# Designing a nanobody against a bacterial DUF5615 protein

The target is a bacterial protein containing a DUF5615 domain. Its binding site combines a strand, neighbouring helices and loops near the N-terminus.

Target sequence: MASVGHDVVWAGDWPEDPGDEIILARAYDDRGILVTLDKDFGELAVFRGSPHCGILRLVDFRASQQAAVCVQVLRKHADELAAGAIITAEPGILRIRNPHHPPS

Starting nanobody: QVQLVESGGGLVQAGDSLTLSCAASGRTSLLASIGWFRQHPGKEREFVASINLSGGGTYYADSVKGRFTISRDDVKNMVYLQMNSLKPEDTAVYYCAARFRLFIKGGRLNVVYWGQGTQVTVSS

All structures and binding effects described here are computed, with none measured. Numbering runs sequentially along each chain rather than following an antibody scheme. Mutated residues are the binder's, and their contact partners are the target's. Each round mutates the reference, the best design so far, and is compared with it.

## Round 1: Y59N/L109T

Tyr59 in CDR2 rests on target Val9, and Leu109 in CDR3 on Gln66. Computed binding drops sharply. No reliable complex emerges, so contacts cannot explain the loss, though both mutations shrink the available nonpolar surface.

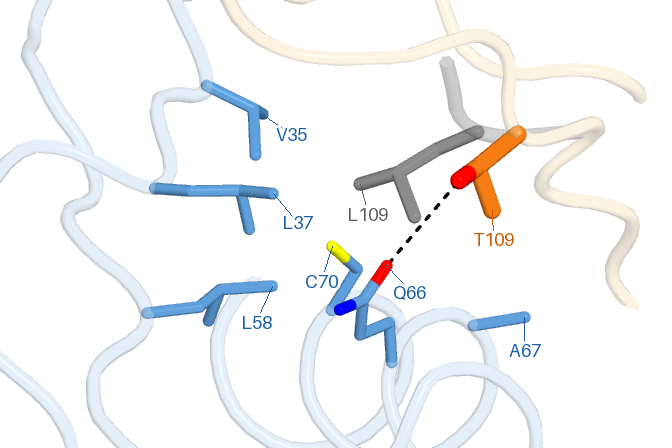
L109T near target Gln66, Ala67 and Cys70, with the old side chain gray, the new one orange and target residues blue. These views use one predicted model apiece and draw its polar contacts as dashes; the discussion ignores those that don't recur across predictions.

## Round 2: F100D/L102Y

In CDR3, Phe100 touches target Leu74, while Leu102 lies against Ile33, Val35 and Leu74. The pair is predicted to impair binding severely. The binder's placement is uncertain, but this hydrophobic patch plausibly suits neither a charge nor a bulky phenol.

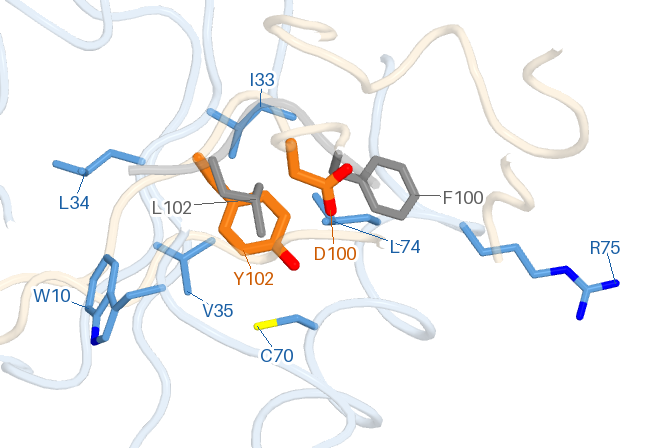
F100D and L102Y beside target Ile33, Val35 and Leu74.

## Round 3: F103I/G107A

CDR3's Phe103 contacts target Arg26, Ala27, Asp30, Gly32 and Leu34, and its backbone pairs with Ile33 and Val35. Gly107 grazes Leu37. Computed binding goes up, making this the reference.

The binder shifts. Ile103 keeps the backbone pairing and trades Asp30 and Gly32 for Val9, Ala107 packs against Leu37, and binder Leu102 gains a backbone hydrogen bond to Val9. Isoleucine's preference for extended strands may help, as may alanine's added methyl.

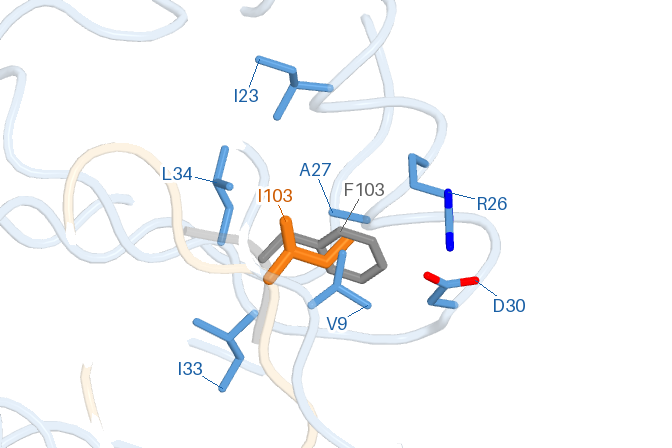
F103I among target Val9, Arg26, Ala27 and Leu34.

## Round 4: R27T/V111P

Arg27 in CDR1 lies on target Ala78 and Ala82 and forms a salt bridge with Asp79. Val111 in CDR3 touches Cys70. These mutations are expected to enhance affinity, and both carry forward.

Thr27 hydrogen-bonds to Asp79 and retains Ala78, while Pro111 stays on Cys70. The contacts offer no clear explanation, although proline may stiffen the loop.

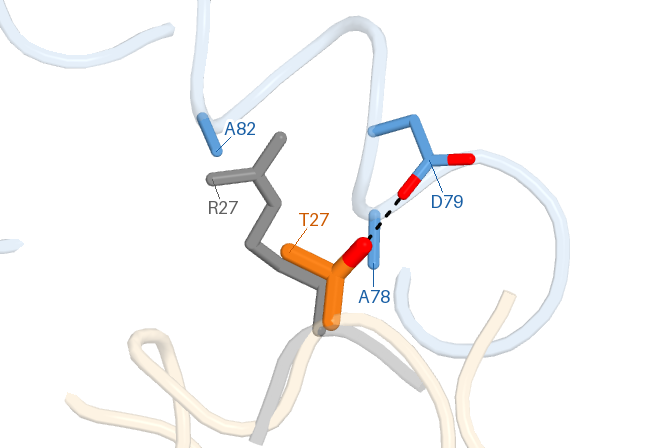
R27T beside target Ala78, Asp79 and Ala82.

## Round 5: I103G/L109V

Ile103 sits among target Val9, Arg26, Ala27 and Leu34. Leu109 touches Gln66 and makes a backbone hydrogen bond to Trp10. Predicted binding falls steeply.

Gly103 preserves the backbone pairing but none of the packing, whereas Val109 reaches Gln66, Ala67 and Cys70. The vacated pocket at 103 is the likelier cause.

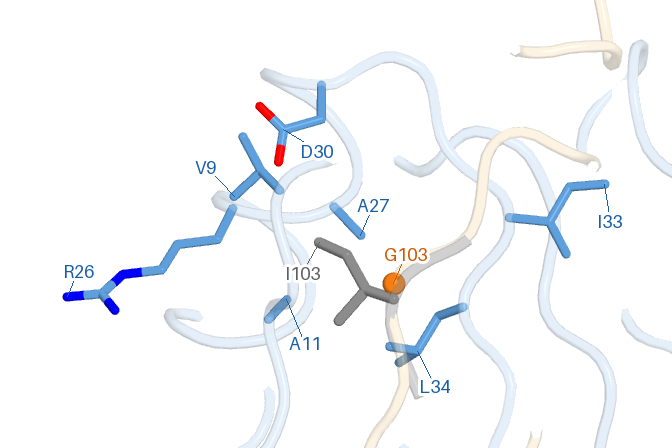
I103G near target Val9, Arg26, Ala27 and Leu34.

## Round 6: Y59D/G106D/R108Q/Y113E

Tyr59 now touches target Gly5. In CDR3, Gly106 brushes Leu37, Arg108 lies on Trp10 and pairs with Asp13, and Tyr113 covers Val71 and Arg75. The set is expected to reduce affinity greatly.

In a shifted complex, Asp59 and Gln108 lack stable partners. Asp106 hydrogen-bonds to Thr36 and the Leu37 backbone, and Glu113 forms a salt bridge with Arg75 but leaves Val71. The new polar bonds apparently cannot repay the lost contacts.

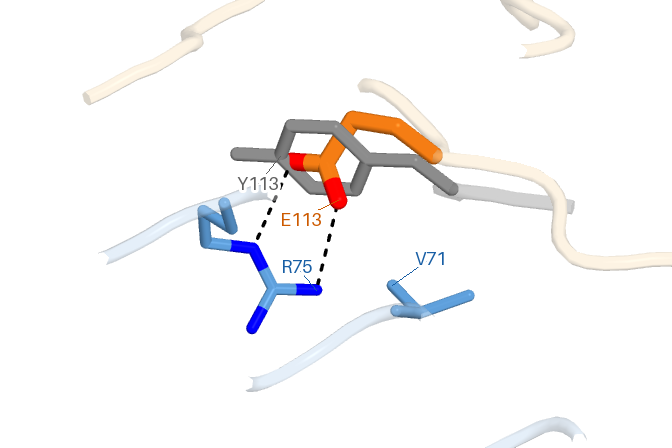
Y113E beside target Val71 and Arg75.

## Round 7: L102S/K105Q

Leu102 covers target Ile33, Val35 and Leu74. CDR3's Lys105 runs along Ala11, Ile23 and Phe41, with salt bridges to Asp17 and Asp20. Computed binding goes down.

Ser102 retains only Ile33. Gln105 hydrogen-bonds to both aspartates and Thr36, which may cushion the loss of charge, while the reduced hydrophobic packing at 102 probably costs binding energy.

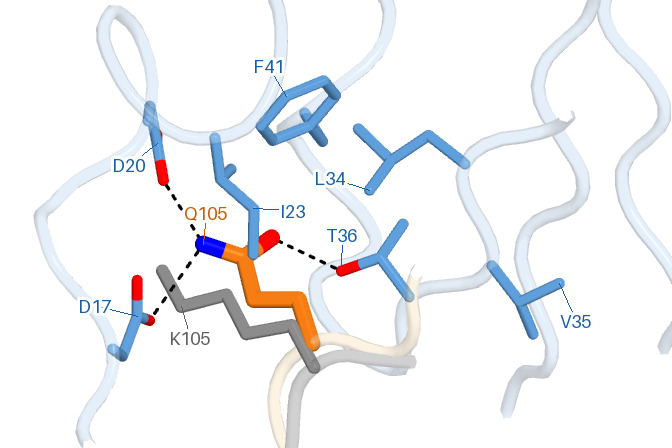
K105Q near target Asp17, Asp20, Thr36 and Phe41.

## Round 8: F100Y/R101N

Phe100 contacts target Leu74 and Arg75. Neighbouring Arg101 rests on Arg31 and Gly32 and hydrogen-bonds to the Asp30 and Arg31 backbone. A large loss of affinity is predicted.

Tyr100 keeps only Leu74. Asn101 holds the Asp30 bond and its backbone pairing with Ile33, but loses Arg31 and Gly32, probably because it is too short.

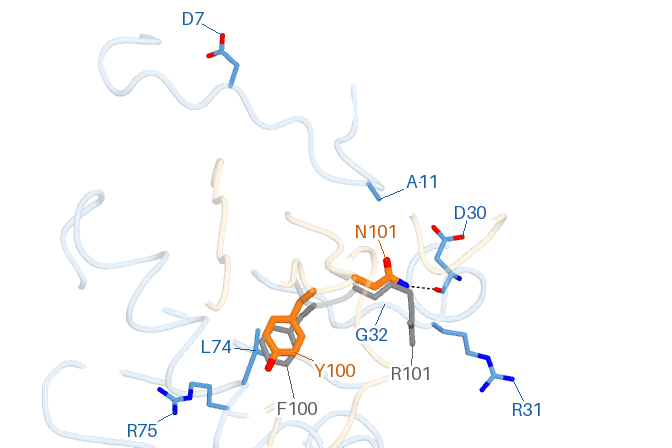
F100Y and R101N near target Asp30, Arg31, Leu74 and Arg75.

## Round 9: L30N/L102F

Leu30 in CDR1 touches target Ile33, Ala78 and Ala82, sharing Ile33 with binder Leu102. Together the mutations are predicted to impair binding badly. No trustworthy binding geometry results. Asparagine may be too polar here, or phenylalanine too large.

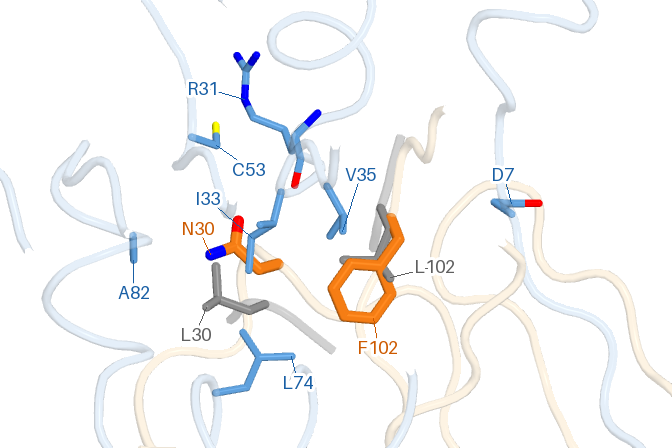
L30N and L102F near target Ile33, Val35, Leu74 and Ala82.

## Round 10: A32S/I104T

Ala32 in CDR1 touches target Asp7. Ile104 in CDR3 packs against Val8, Trp10 and Val35, with backbone bonds to Val9 and Ala11. Computed binding goes down substantially.

Ser32 has no lasting contact, and Thr104 only skims Trp10, Ala11 and Val35. A hydroxyl in this nonpolar space probably loosens both the packing and the backbone pairing.

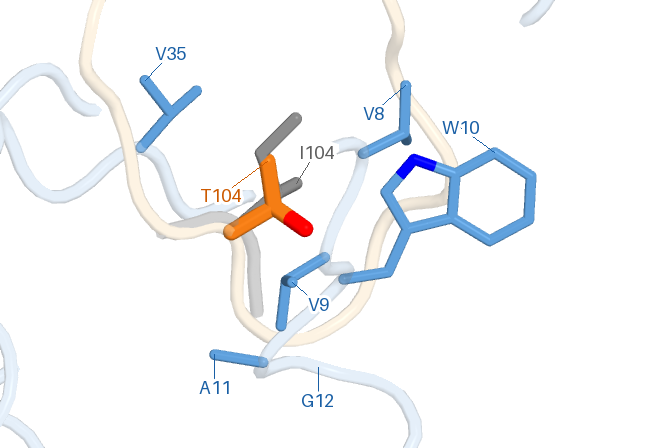
I104T among target Val8, Trp10, Ala11 and Val35.

## Round 11: I103Q/R108W

Ile103 fills the pocket by target Ala27 and Leu34, and Arg108 engages Trp10 and Asp13. Expected affinity is far lower, and the complex cannot be modelled reliably. Burying an amide and giving up a salt bridge are both plausible causes.

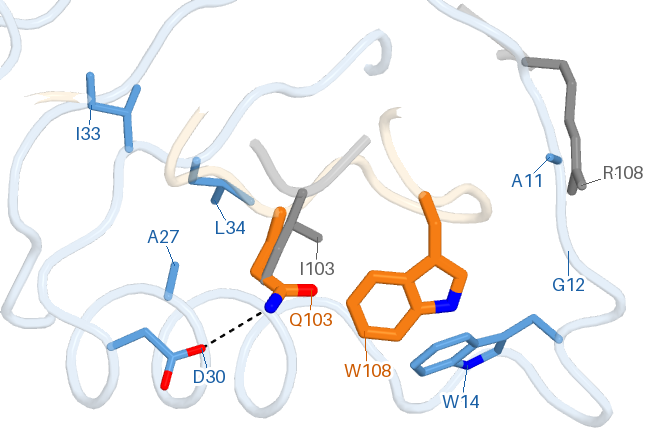
I103Q and R108W near target Trp14, Ala27 and Leu34.

## Round 12: F100Y/K105Y/P111G/Y113W

Phe100, Pro111 and Tyr113 line the target helix from Cys70 to Arg75, while Lys105 pairs with Asp17 and Asp20. The combination is predicted to impair binding heavily. Without a dependable structure the cause is unclear, though lost charge and a more flexible loop could contribute.

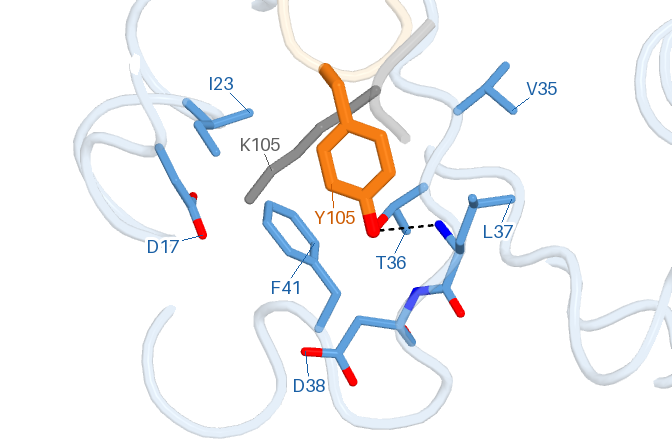
K105Y near target Asp17, Ile23 and Phe41.

## Round 13: L30K/Y59G/L102W/R108P

Leu30 and Leu102 meet at target Ile33, Tyr59 touches Gly5, and Arg108 contacts Trp10 and Asp13. Computed binding plunges. The binder finds no convincing position, perhaps because lysine and tryptophan put charge and bulk on the hydrophobic patch.

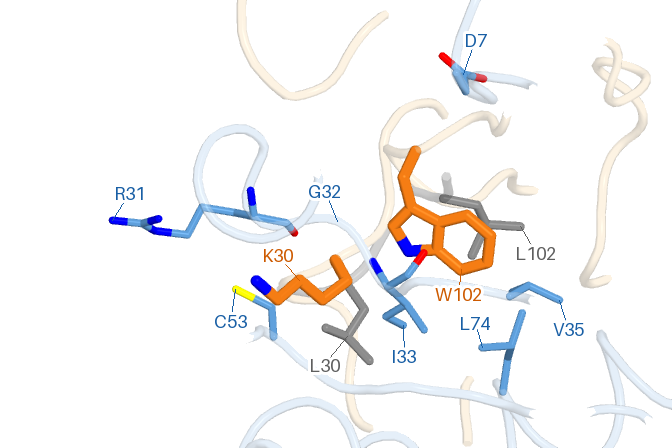
L30K and L102W, laid onto the reference's pose, near target Ile33, Val35 and Leu74.

## Round 14: L30I/S33N/G57S/I104V

Leu30 contacts target Ile33, Ala78 and Ala82, and CDR1's Ser33 hydrogen-bonds to Asp7. Gly57 in CDR2 has no regular partner, while Ile104 lies on Val8, Trp10 and Val35. The set is predicted to improve binding and becomes the reference.

Ile30 exchanges Ala82 for Leu74, Asn33 skims Val4 through His6, and Ser57 remains unengaged. Val104 loses Val35 but keeps Val8, Trp10 and both backbone bonds. Binder Ser50 and Asn52 gain hydrogen bonds to the Val4 and His6 backbone. A closer fit along the target's N-terminus may explain the gain, though no single mutation can be credited.

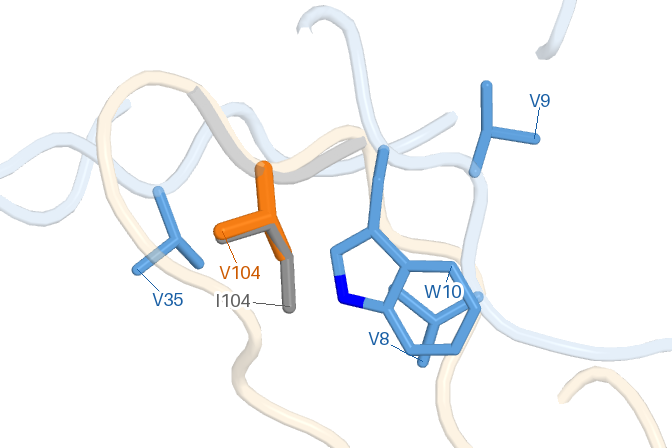
I104V beside target Val8, Val9, Trp10 and Val35.

## Round 15: T27S/A32T/R99S/L109Y

Thr27 bonds to target Asp79, and Ala32 touches His6. CDR3's Arg99 contacts Val4 and forms a salt bridge with Asp7, while Leu109 rests on Gln66 and Ala67. These mutations are expected to reduce affinity considerably.

Ser27 keeps its contacts, Thr32 moves to Asp7, and Tyr109 adds Val35 and Cys70. Ser99 disengages, however, and binder Asn52 loses His6. The weaker hold on the N-terminal loop probably dominates.

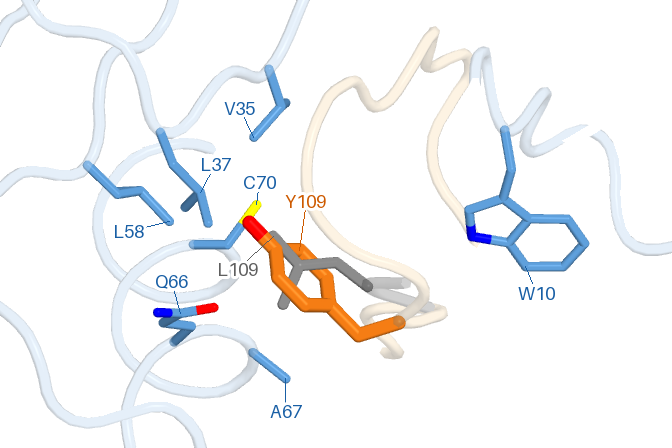
L109Y among target Val35, Gln66, Ala67 and Cys70.

## Round 16: R99Y/R101G

Arg99 pairs with target Asp7, and Arg101 lies on Arg31 with its backbone bonded to Ile33. Predicted binding is much weaker, with no credible arrangement of the two chains. The lost salt bridge or glycine's flexibility could be responsible.

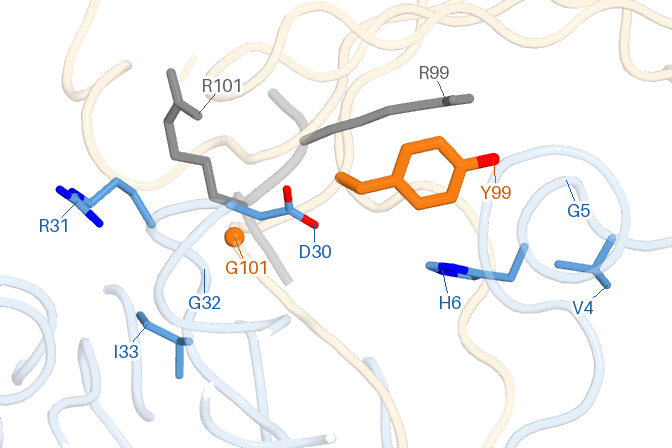
R99Y and R101G near target Val4, His6, Arg31 and Ile33.

## Round 17: T27D/A32Q/A107L/R108Y

Thr27 bonds to target Asp79, Ala32 touches His6, Ala107 meets Leu37, and Arg108 engages Trp10 and Asp13. Computed binding goes down by a wide margin.

The binder moves, and Leu107 spreads across Val35, Thr36, Leu37 and Gln66. Gln32 and Tyr108 have no consistent partners, and Asp27 sits close to Asp79. Charge repulsion and the missing salt bridge likely outweigh the extra packing.

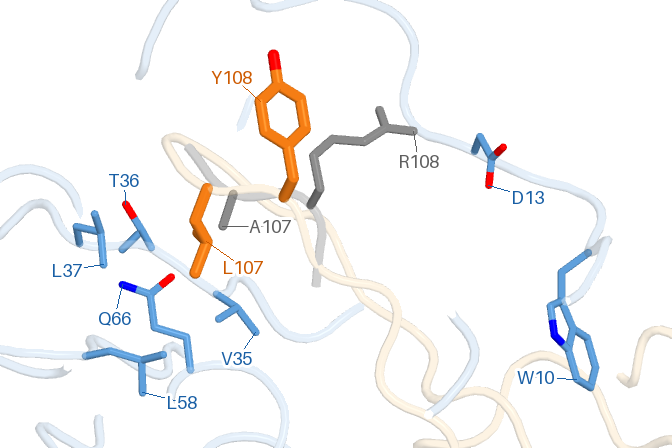
A107L and R108Y near target Trp10, Asp13, Leu37 and Gln66.

## Round 18: S50I/L102Y

Ser50 in CDR2 hydrogen-bonds to the target's Val4 backbone. Leu102 packs against Val8, Ile33, Val35 and Leu74 and pairs with the Val9 backbone. The mutations are predicted to impair binding strongly.

Ile50, lacking a hydroxyl, merely brushes Gly5. Tyr102 loses Leu74 and the Val9 bond, suggesting again that a ring fits this space poorly.

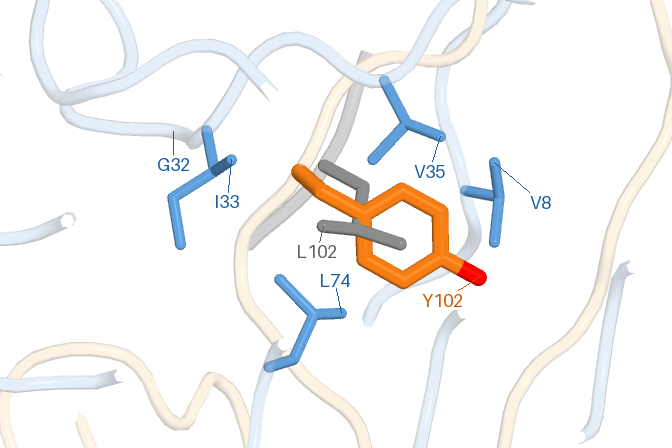
L102Y among target Val8, Ile33, Val35 and Leu74.

## The best design and what the target favors

The round 14 design is the best overall, carrying R27T/L30I/S33N/G57S/F103I/I104V/G107A/V111P. Its complex is modelled with confidence, and its predicted binding is far better than the starting nanobody's.

Final nanobody: QVQLVESGGGLVQAGDSLTLSCAASGTTSILANIGWFRQHPGKEREFVASINLSGGSTYYADSVKGRFTISRDDVKNMVYLQMNSLKPEDTAVYYCAARFRLIVKGARLNPVYWGQGTQVTVSS

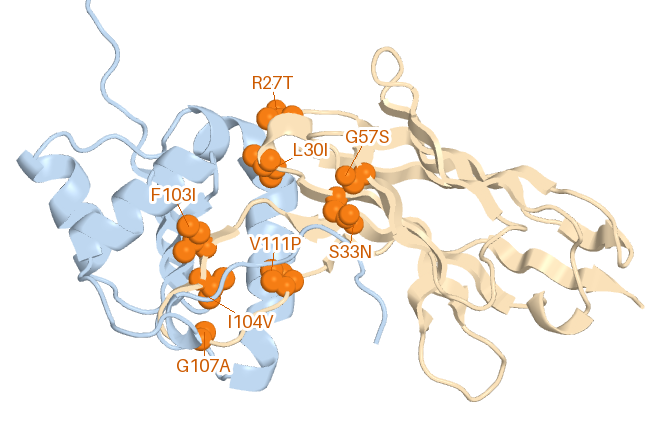
The final complex, with the target pale blue, the binder pale orange and side chains that differ from the start as orange spheres.

Because mutations always came in groups, single-position preferences are inferences. The predictions favor a CDR3 whose residues 101 to 105 pair through their backbone with target Val9, Ala11, Ile33 and Val35. Aliphatic side chains suit this core: leucine at 102, isoleucine at 103, and valine or isoleucine at 104, supported by leucine or isoleucine at 30.

Around it, the predictions favor binder Arg99, Lys105 and Arg108 facing target Asp7, Asp20 and Asp13, and a long Arg101 against Arg31. Binder Phe100, Leu109, Pro111 and Tyr113 cover the helix from Gln66 to Arg75. Small hydrogen-bond donors at 27, 50 and 52 suit target Asp79 and the N-terminal backbone.

They disfavor aromatic rings at 102, polar residues or glycine in the aliphatic core, an acid beside target Asp79, and removal of CDR3's positive charges.